# Mutating a nanobody against a BON domain-containing protein

The target was a BON domain-containing protein from Nitrospirillum amazonense.

Target sequence: MPRLPEVPLAFVVSAALRRHSLLSLQWLSVSGTGSEVTLRGRVDNWPLRTLAEHIAWAVPGVARVHNLVDVEP

Starting nanobody, numbered sequentially along the chain: QVQLQESGGGLVQAGGSLRLSCAASGGTSSILLMAWFRQAPGKAREFAAGINGEDDFTDYEDSVKGRFTISRDNAKNTMYLQMNSLKPEDTAVYYCAAVLLPSLYSGSGNTLYYYWGKGTQVTVSS

Structure prediction before any mutation:
Amino acid sequence: MPRLPEVPLAFVVSAALRRHSLLSLQWLSVSGTGSEVTLRGRVDNWPLRTLAEHIAWAVPGVARVHNLVDVEP
Amino acid sequence: QVQLQESGGGLVQAGGSLRLSCAASGGTSSILLMAWFRQAPGKAREFAAGINGEDDFTDYEDSVKGRFTISRDNAKNTMYLQMNSLKPEDTAVYYCAAVLLPSLYSGSGNTLYYYWGKGTQVTVSS
């Protein structure tokens, strides 16, 4: 496969999370290198924590997600 | 489909400043983020700075952090790169890129789509 320049995947994941209507009011941050991303922050409930991880996994090229998001009802 | 046009490149002395512009047209509502890449002579094209499409959240490559500032004007669909304290090693062709992830909107396809401008030359003389 030809090697093309890419935006850092953590930044792509961050953009995807910030665009999602259910997560736009939650305080989430994304870090990582290469194909590994780490999610941090706080969300209102467990379904929102799961959604954040699902969106991260949906970004092409992501190979590992560390979900460290806290649930704070 | 998305078309990108860079402008603002040129020749400047070390320590100087330039501002690059990238005007986007076409299917711009689908753009997830925009970015500047650069390709120095004899090197691969590399990420320099990015800005997401929903707010002012940004990311920078370490060698430009603190000197370059990315911003956008959504009314004009235009992204900017303010380059200060320029060094000879900043000499490169600078490319505007738009990144789309259509699966966020329609569920069809699972790949990042990149659209590229033609590039603008920045030359920093010592």

All structures and binding changes here were predicted by computation, not measured.

1. Introducing leucine 32 to phenylalanine, aspartate 59 to threonine and tyrosine 114 to phenylalanine into the binder lowered its predicted affinity. Phe32 covered more of the target helix, and Thr59 still met target Phe11. However, Phe114 lacked the hydroxyl that had bonded to the target's Val7 backbone, and binder Ser29 and Tyr105 lost hydrogen bonds to target Arg19. Those losses may have outweighed the added packing.

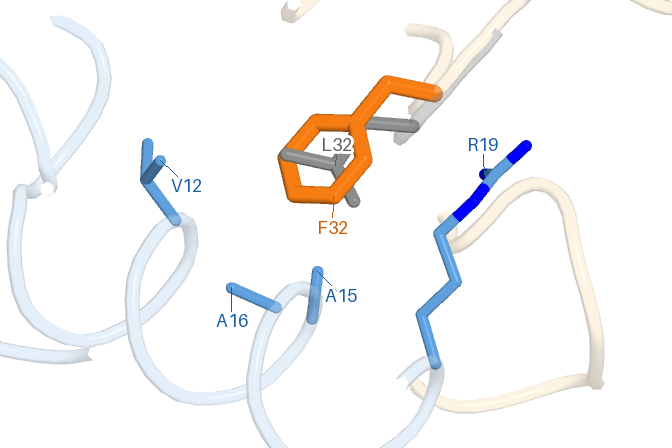
Leucine 32 (gray) to phenylalanine (orange), with target Val12, Ala15, Ala16 and Arg19 (blue). Here and below, any dashes link polar atoms that lie close in one sampled model; the discussion ignores those that don't recur across predictions.

2. Predicted affinity following serine 29 to tryptophan, leucine 32 to threonine and leucine 33 to methionine turned out lower. Within CDR1, Met33 gave up leucine's contacts with target Val7 and Ala15, while Thr32 shifted from Ala15 to Arg19. Hydrogen bonds to that arginine also disappeared, suggesting a poorer polar and hydrophobic fit. The starting nanobody remained the parent sequence.

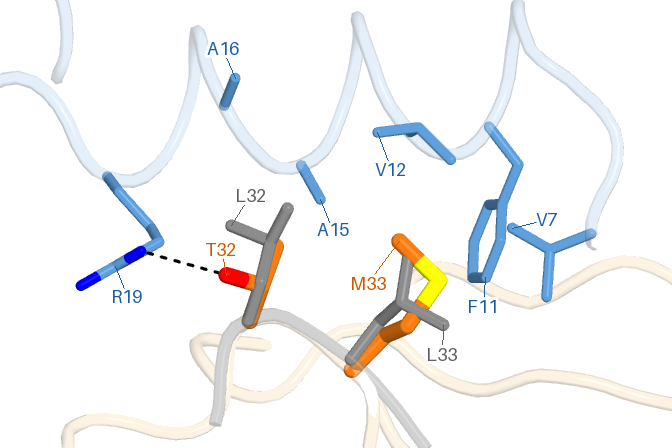
Leucine 33 to methionine and leucine 32 to threonine, with target Val7, Phe11, Ala15 and Arg19.

3. The variant with asparagine 52 to isoleucine, glycine 109 to lysine and threonine 111 to alanine was a better predicted binder than the parent sequence. In CDR2, Asn52 had packed only against target Ala15, whereas Ile52 also reached Phe11, Ser14 and Arg18. A branched hydrocarbon plausibly suited this helix face, although binder Asn110 also gained a hydrogen bond to the target's Ala58 backbone. Lys109 and Ala111 made little or no contact. All three mutations were kept.

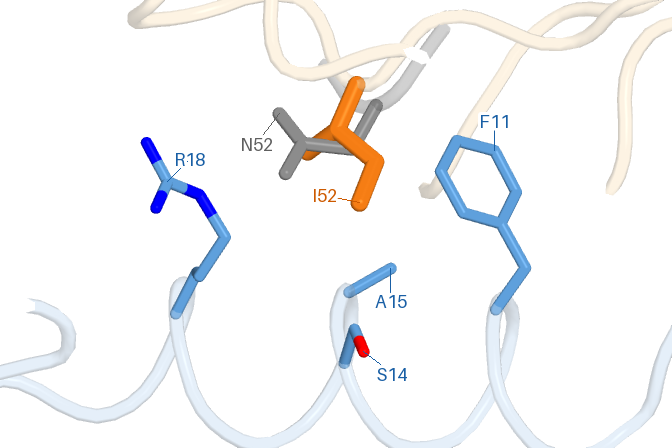
Asparagine 52 to isoleucine, with target Phe11, Ser14, Ala15 and Arg18.

4. Relative to the parent sequence, threonine 28 to isoleucine, phenylalanine 57 to alanine and asparagine 110 to glycine left the modelled association about the same. Ala57 shed most of the ring's packing against target Phe11, Ser14 and Arg18, Gly110 lost the bond to target Ala58, and Ile28 stayed off the interface. A salt bridge gained between binder Glu54 and target Arg19 may have compensated. The design was not adopted.

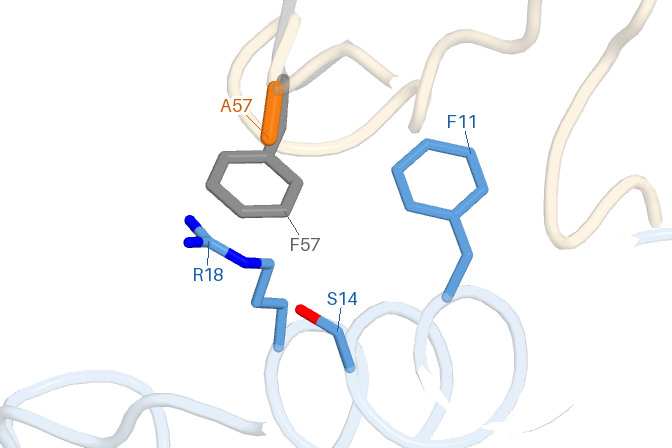
Phenylalanine 57 to alanine, with target Phe11, Ser14 and Arg18.

5. Introducing serine 30 to glycine and aspartate 59 to tryptophan roughly preserved predicted affinity. Ser30 had only grazed target Arg19, so there was little contact to lose. Trp59 reached target Ala10 as well as Phe11, but binder Ile52 slipped off target Arg18. The larger aromatic surface brought no evident net benefit, and the parent sequence stayed.

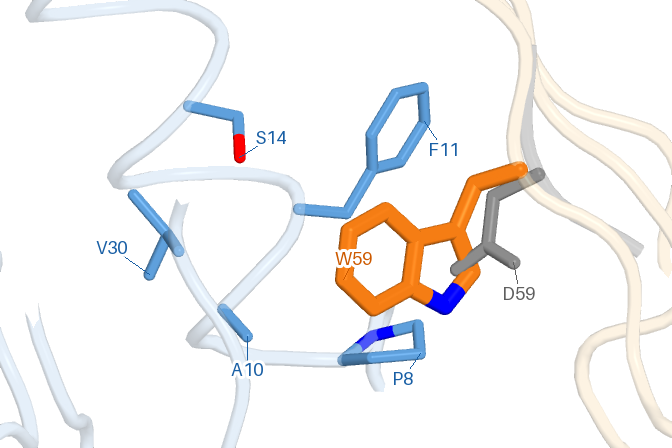
Aspartate 59 to tryptophan, with target Pro8, Ala10 and Phe11.

6. Computed affinity following glycine 53 to serine, phenylalanine 57 to alanine and asparagine 110 to glycine came out higher. Ala57 and Gly110 only brushed the target, while binder Glu54 gained packing against target Arg19, and binder Tyr114 against target Val7. Design 4 shared those two mutations, which pointed toward Ser53, though it also differed at position 28. Ser53 had no stable contact and may have acted through the shape of CDR2. This became the parent sequence.

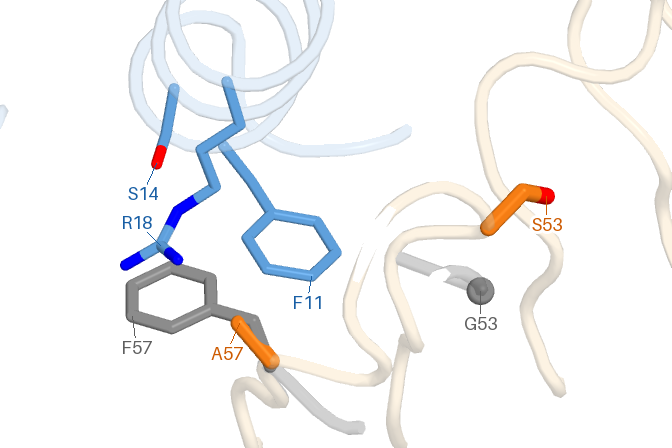
Phenylalanine 57 to alanine and glycine 53 to serine, with target Phe11, Ser14 and Arg18.

7. The variant with alanine 35 to proline, isoleucine 52 to valine and tyrosine 114 to tryptophan was a far worse predicted binder than the parent sequence. Pro35 and Trp114 both lay against target Val7, but the tyrosine's hydrogen bond to its backbone was gone. The shorter Val52 no longer reached target Ser14 or Arg18. Either loss could have mattered, and proline may also have strained its strand.

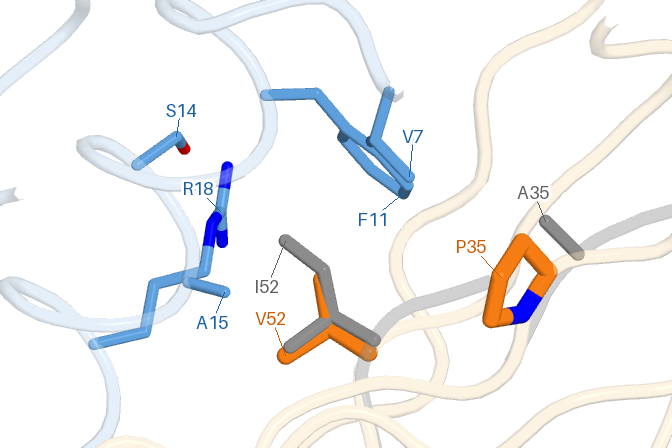
Isoleucine 52 to valine and alanine 35 to proline, with target Val7, Phe11, Ser14 and Arg18.

8. Relative to the parent sequence, isoleucine 52 to phenylalanine, alanine 57 to aspartate and aspartate 59 to tryptophan weakened the predicted association. Phe52 kept isoleucine's partners, Asp57 formed a salt bridge with target Arg18, and Trp59 added target Pro8 and Ala10. The only loss was binder Asp55's packing against Arg18, so the contacts did not readily explain the decline.

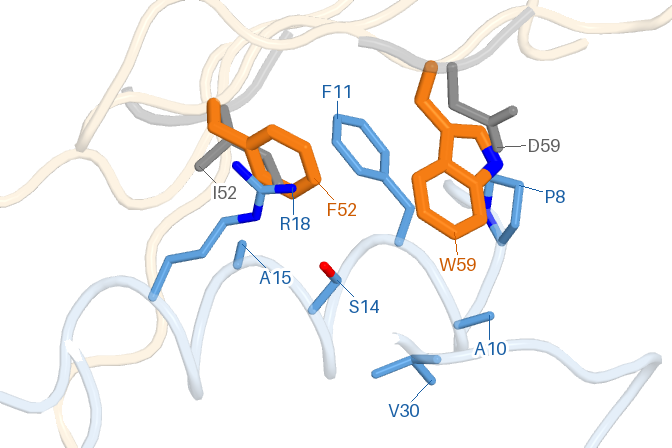
Isoleucine 52 to phenylalanine and aspartate 59 to tryptophan, with target Pro8, Phe11 and Arg18.

9. Introducing leucine 33 to phenylalanine, glycine 50 to valine and glycine 110 to lysine sharply lowered predicted affinity. No reliable complex emerged, so the new contacts were unknown. In the parent sequence, Leu33 fitted against target Val7, Phe11 and Val12, while Gly50 skimmed target Phe11 and Gly110 target Pro60. Extra bulk around Phe11 was a plausible cause.

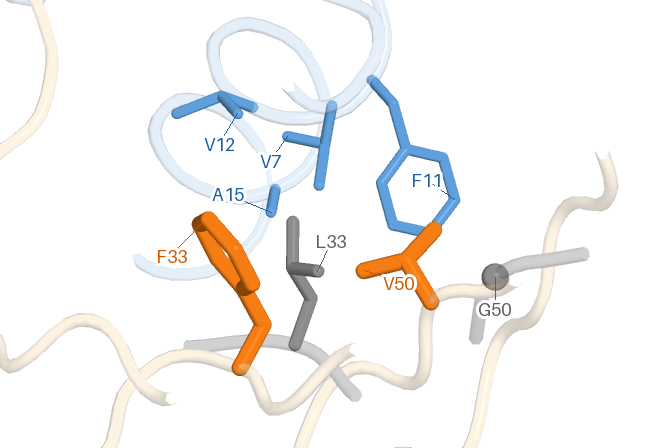
Leucine 33 to phenylalanine and glycine 50 to valine, with target Val7, Phe11 and Val12.

10. Predicted affinity following alanine 35 to glycine, threonine 58 to phenylalanine and tyrosine 114 to lysine turned out far lower, and the binder could not be placed with confidence. Ala35 and Thr58 had made only marginal contacts. Tyr114 had both packed against target Val7 and bonded to its backbone, a double role that a flexible, charged lysine would probably fill poorly.

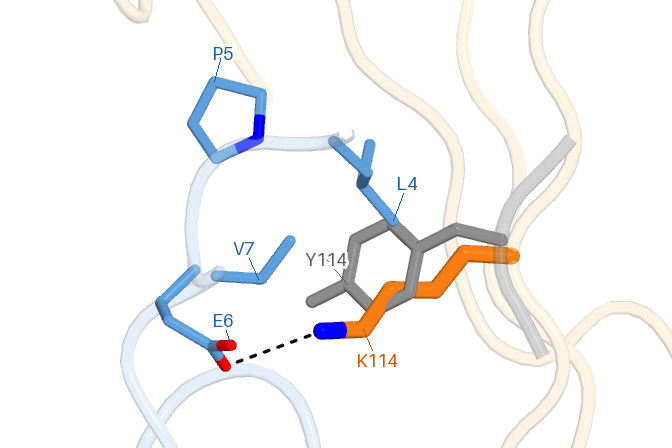
Tyrosine 114 to lysine, with target Pro5, Glu6 and Val7.

11. The variant with leucine 104 to valine and glycine 110 to tyrosine was predicted to bind about as well as the parent sequence. Tyr110 settled against target Ile55, Ala58 and Val59 and made a backbone hydrogen bond with Ala58, while Val104 lost target Ala16. Target Arg19 exchanged its CDR1 hydrogen bonds for one with binder Leu101. Gains and losses apparently cancelled, and neither mutation was kept.

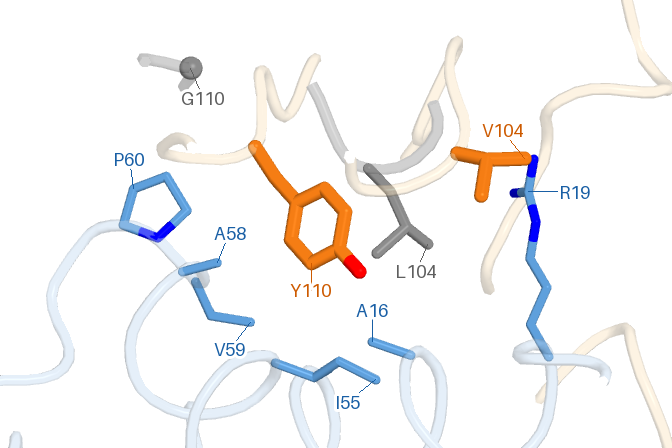
Glycine 110 to tyrosine and leucine 104 to valine, with target Ala16, Ile55, Ala58 and Val59.

12. Relative to the parent sequence, isoleucine 31 to phenylalanine, leucine 32 to methionine and aspartate 59 to lysine weakened the modelled association. Met32 spread along the target helix and Lys59 added target Pro8, but binder positions 29 and 31 lost their backbone bonds to target Arg19. As in design 1, wider packing at position 32 may have displaced CDR1.

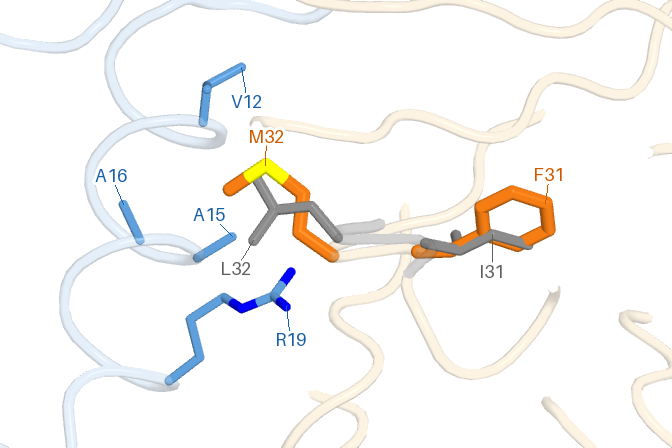
Leucine 32 to methionine and isoleucine 31 to phenylalanine, with target Val12, Ala15, Ala16 and Arg19.

13. Introducing leucine 33 to isoleucine, glycine 50 to aspartate and leucine 104 to tyrosine greatly reduced predicted affinity and left no dependable binding geometry. Asp50 would have put a charge beside the ring of target Phe11. Altered branching at position 33, or a larger residue where Leu104 had met target Ala16, could also have contributed.

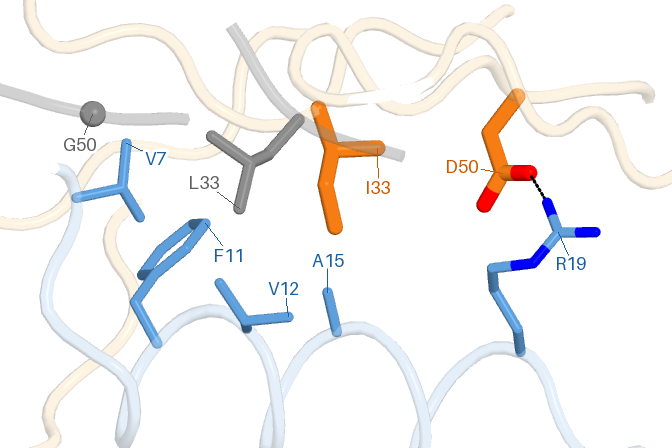
Leucine 33 to isoleucine and glycine 50 to aspartate, with target Val7, Phe11 and Val12.

14. Computed affinity following glycine 50 to aspartate, isoleucine 52 to leucine and aspartate 55 to threonine was far lower, again without a trustworthy complex. Thr55 lacked the charge for the salt bridge to target Arg18, and Leu52 reshaped a side chain that had lain along the helix. This was the third Gly50 replacement to accompany a collapse, suggesting little room there, although none was tested alone.

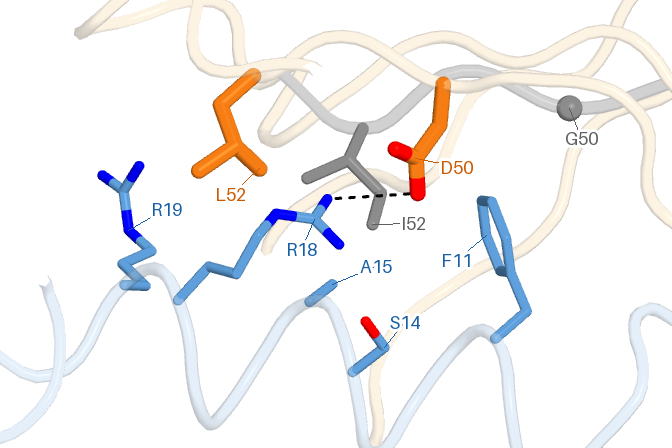
Isoleucine 52 to leucine and glycine 50 to aspartate, with target Phe11, Ala15 and Arg18.

15. The variant with aspartate 56 to glycine, serine 106 to glycine and alanine 111 to lysine was about as good a predicted binder as the parent sequence. Positions 56 and 106 had no lasting contact, and position 111 still only grazed target Pro60. Their peripheral placement probably explained the tolerance, even though binder Leu112 lost target Val12. The parent sequence was retained.

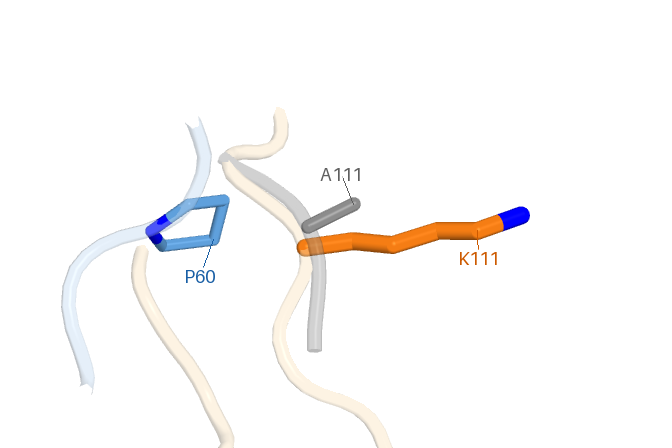
Alanine 111 to lysine, with target Pro60.

16. Relative to the parent sequence, threonine 28 to isoleucine and serine 103 to proline strengthened the predicted association. Ile28 stayed off the interface and Pro103 only brushed target Arg19, but that arginine switched from the CDR1 backbone to the backbone of binder Leu101. Leu101 left target Pro60, while binder Leu104 gained target Ile55 and Ala58. Proline may have stiffened CDR3 in a favorable shape, though its effect was not isolated. Both mutations were kept.

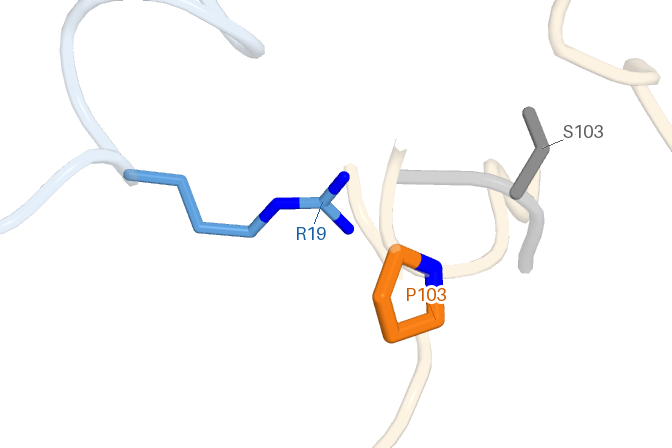
Serine 103 to proline, with target Arg19 and the old binder overlaid on the new pose.

Design 16 was the best overall, with far better predicted binding than the start and a confidently modelled interface: QVQLQESGGGLVQAGGSLRLSCAASGGISSILLMAWFRQAPGKAREFAAGIISEDDATDYEDSVKGRFTISRDNAKNTMYLQMNSLKPEDTAVYYCAAVLLPPLYSGSKGALYYYWGKGTQVTVSS

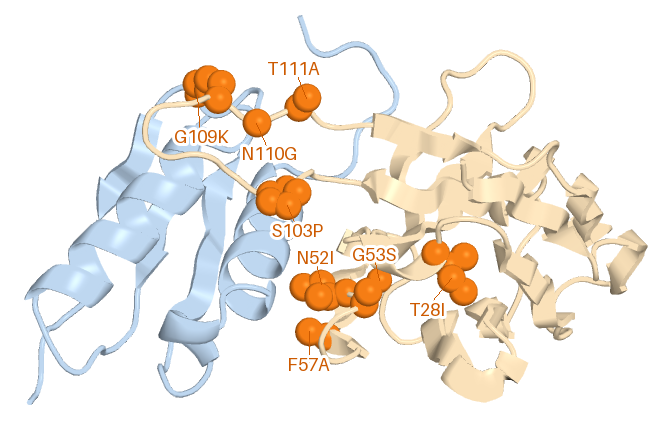
The final complex, with the target pale blue, the binder pale orange and side chains changed from the start as orange spheres.

The predictions favored closely fitting aliphatic side chains against the target helix from Phe11 to Arg19: binder Leu32, Leu33 and Ile52, with Gly50 leaving room beside Phe11. They also favored keeping the acidic Asp55 opposite target Arg18, and Tyr114, whose hydroxyl bonded to the target's Val7 backbone. Framework Phe37, Arg45, Phe47 and Trp116 held the target's Pro5 to Pro8 loop but were never varied. In CDR3, the preferred arrangement offered a backbone partner for target Arg19 and set Leu104 and Leu112 against the nonpolar patch around target Ile55, Ala58 and Pro60.

Designs that replaced binder Leu32, Leu33, Gly50, Ile52 or Tyr114 always had weaker predicted binding, so those changes looked best avoided, although each came with other mutations. Simply adding bulk for more contact did not pay. The gains came with Ile52 and with loop mutations at the edge of the interface, such as Ser53 and Pro103.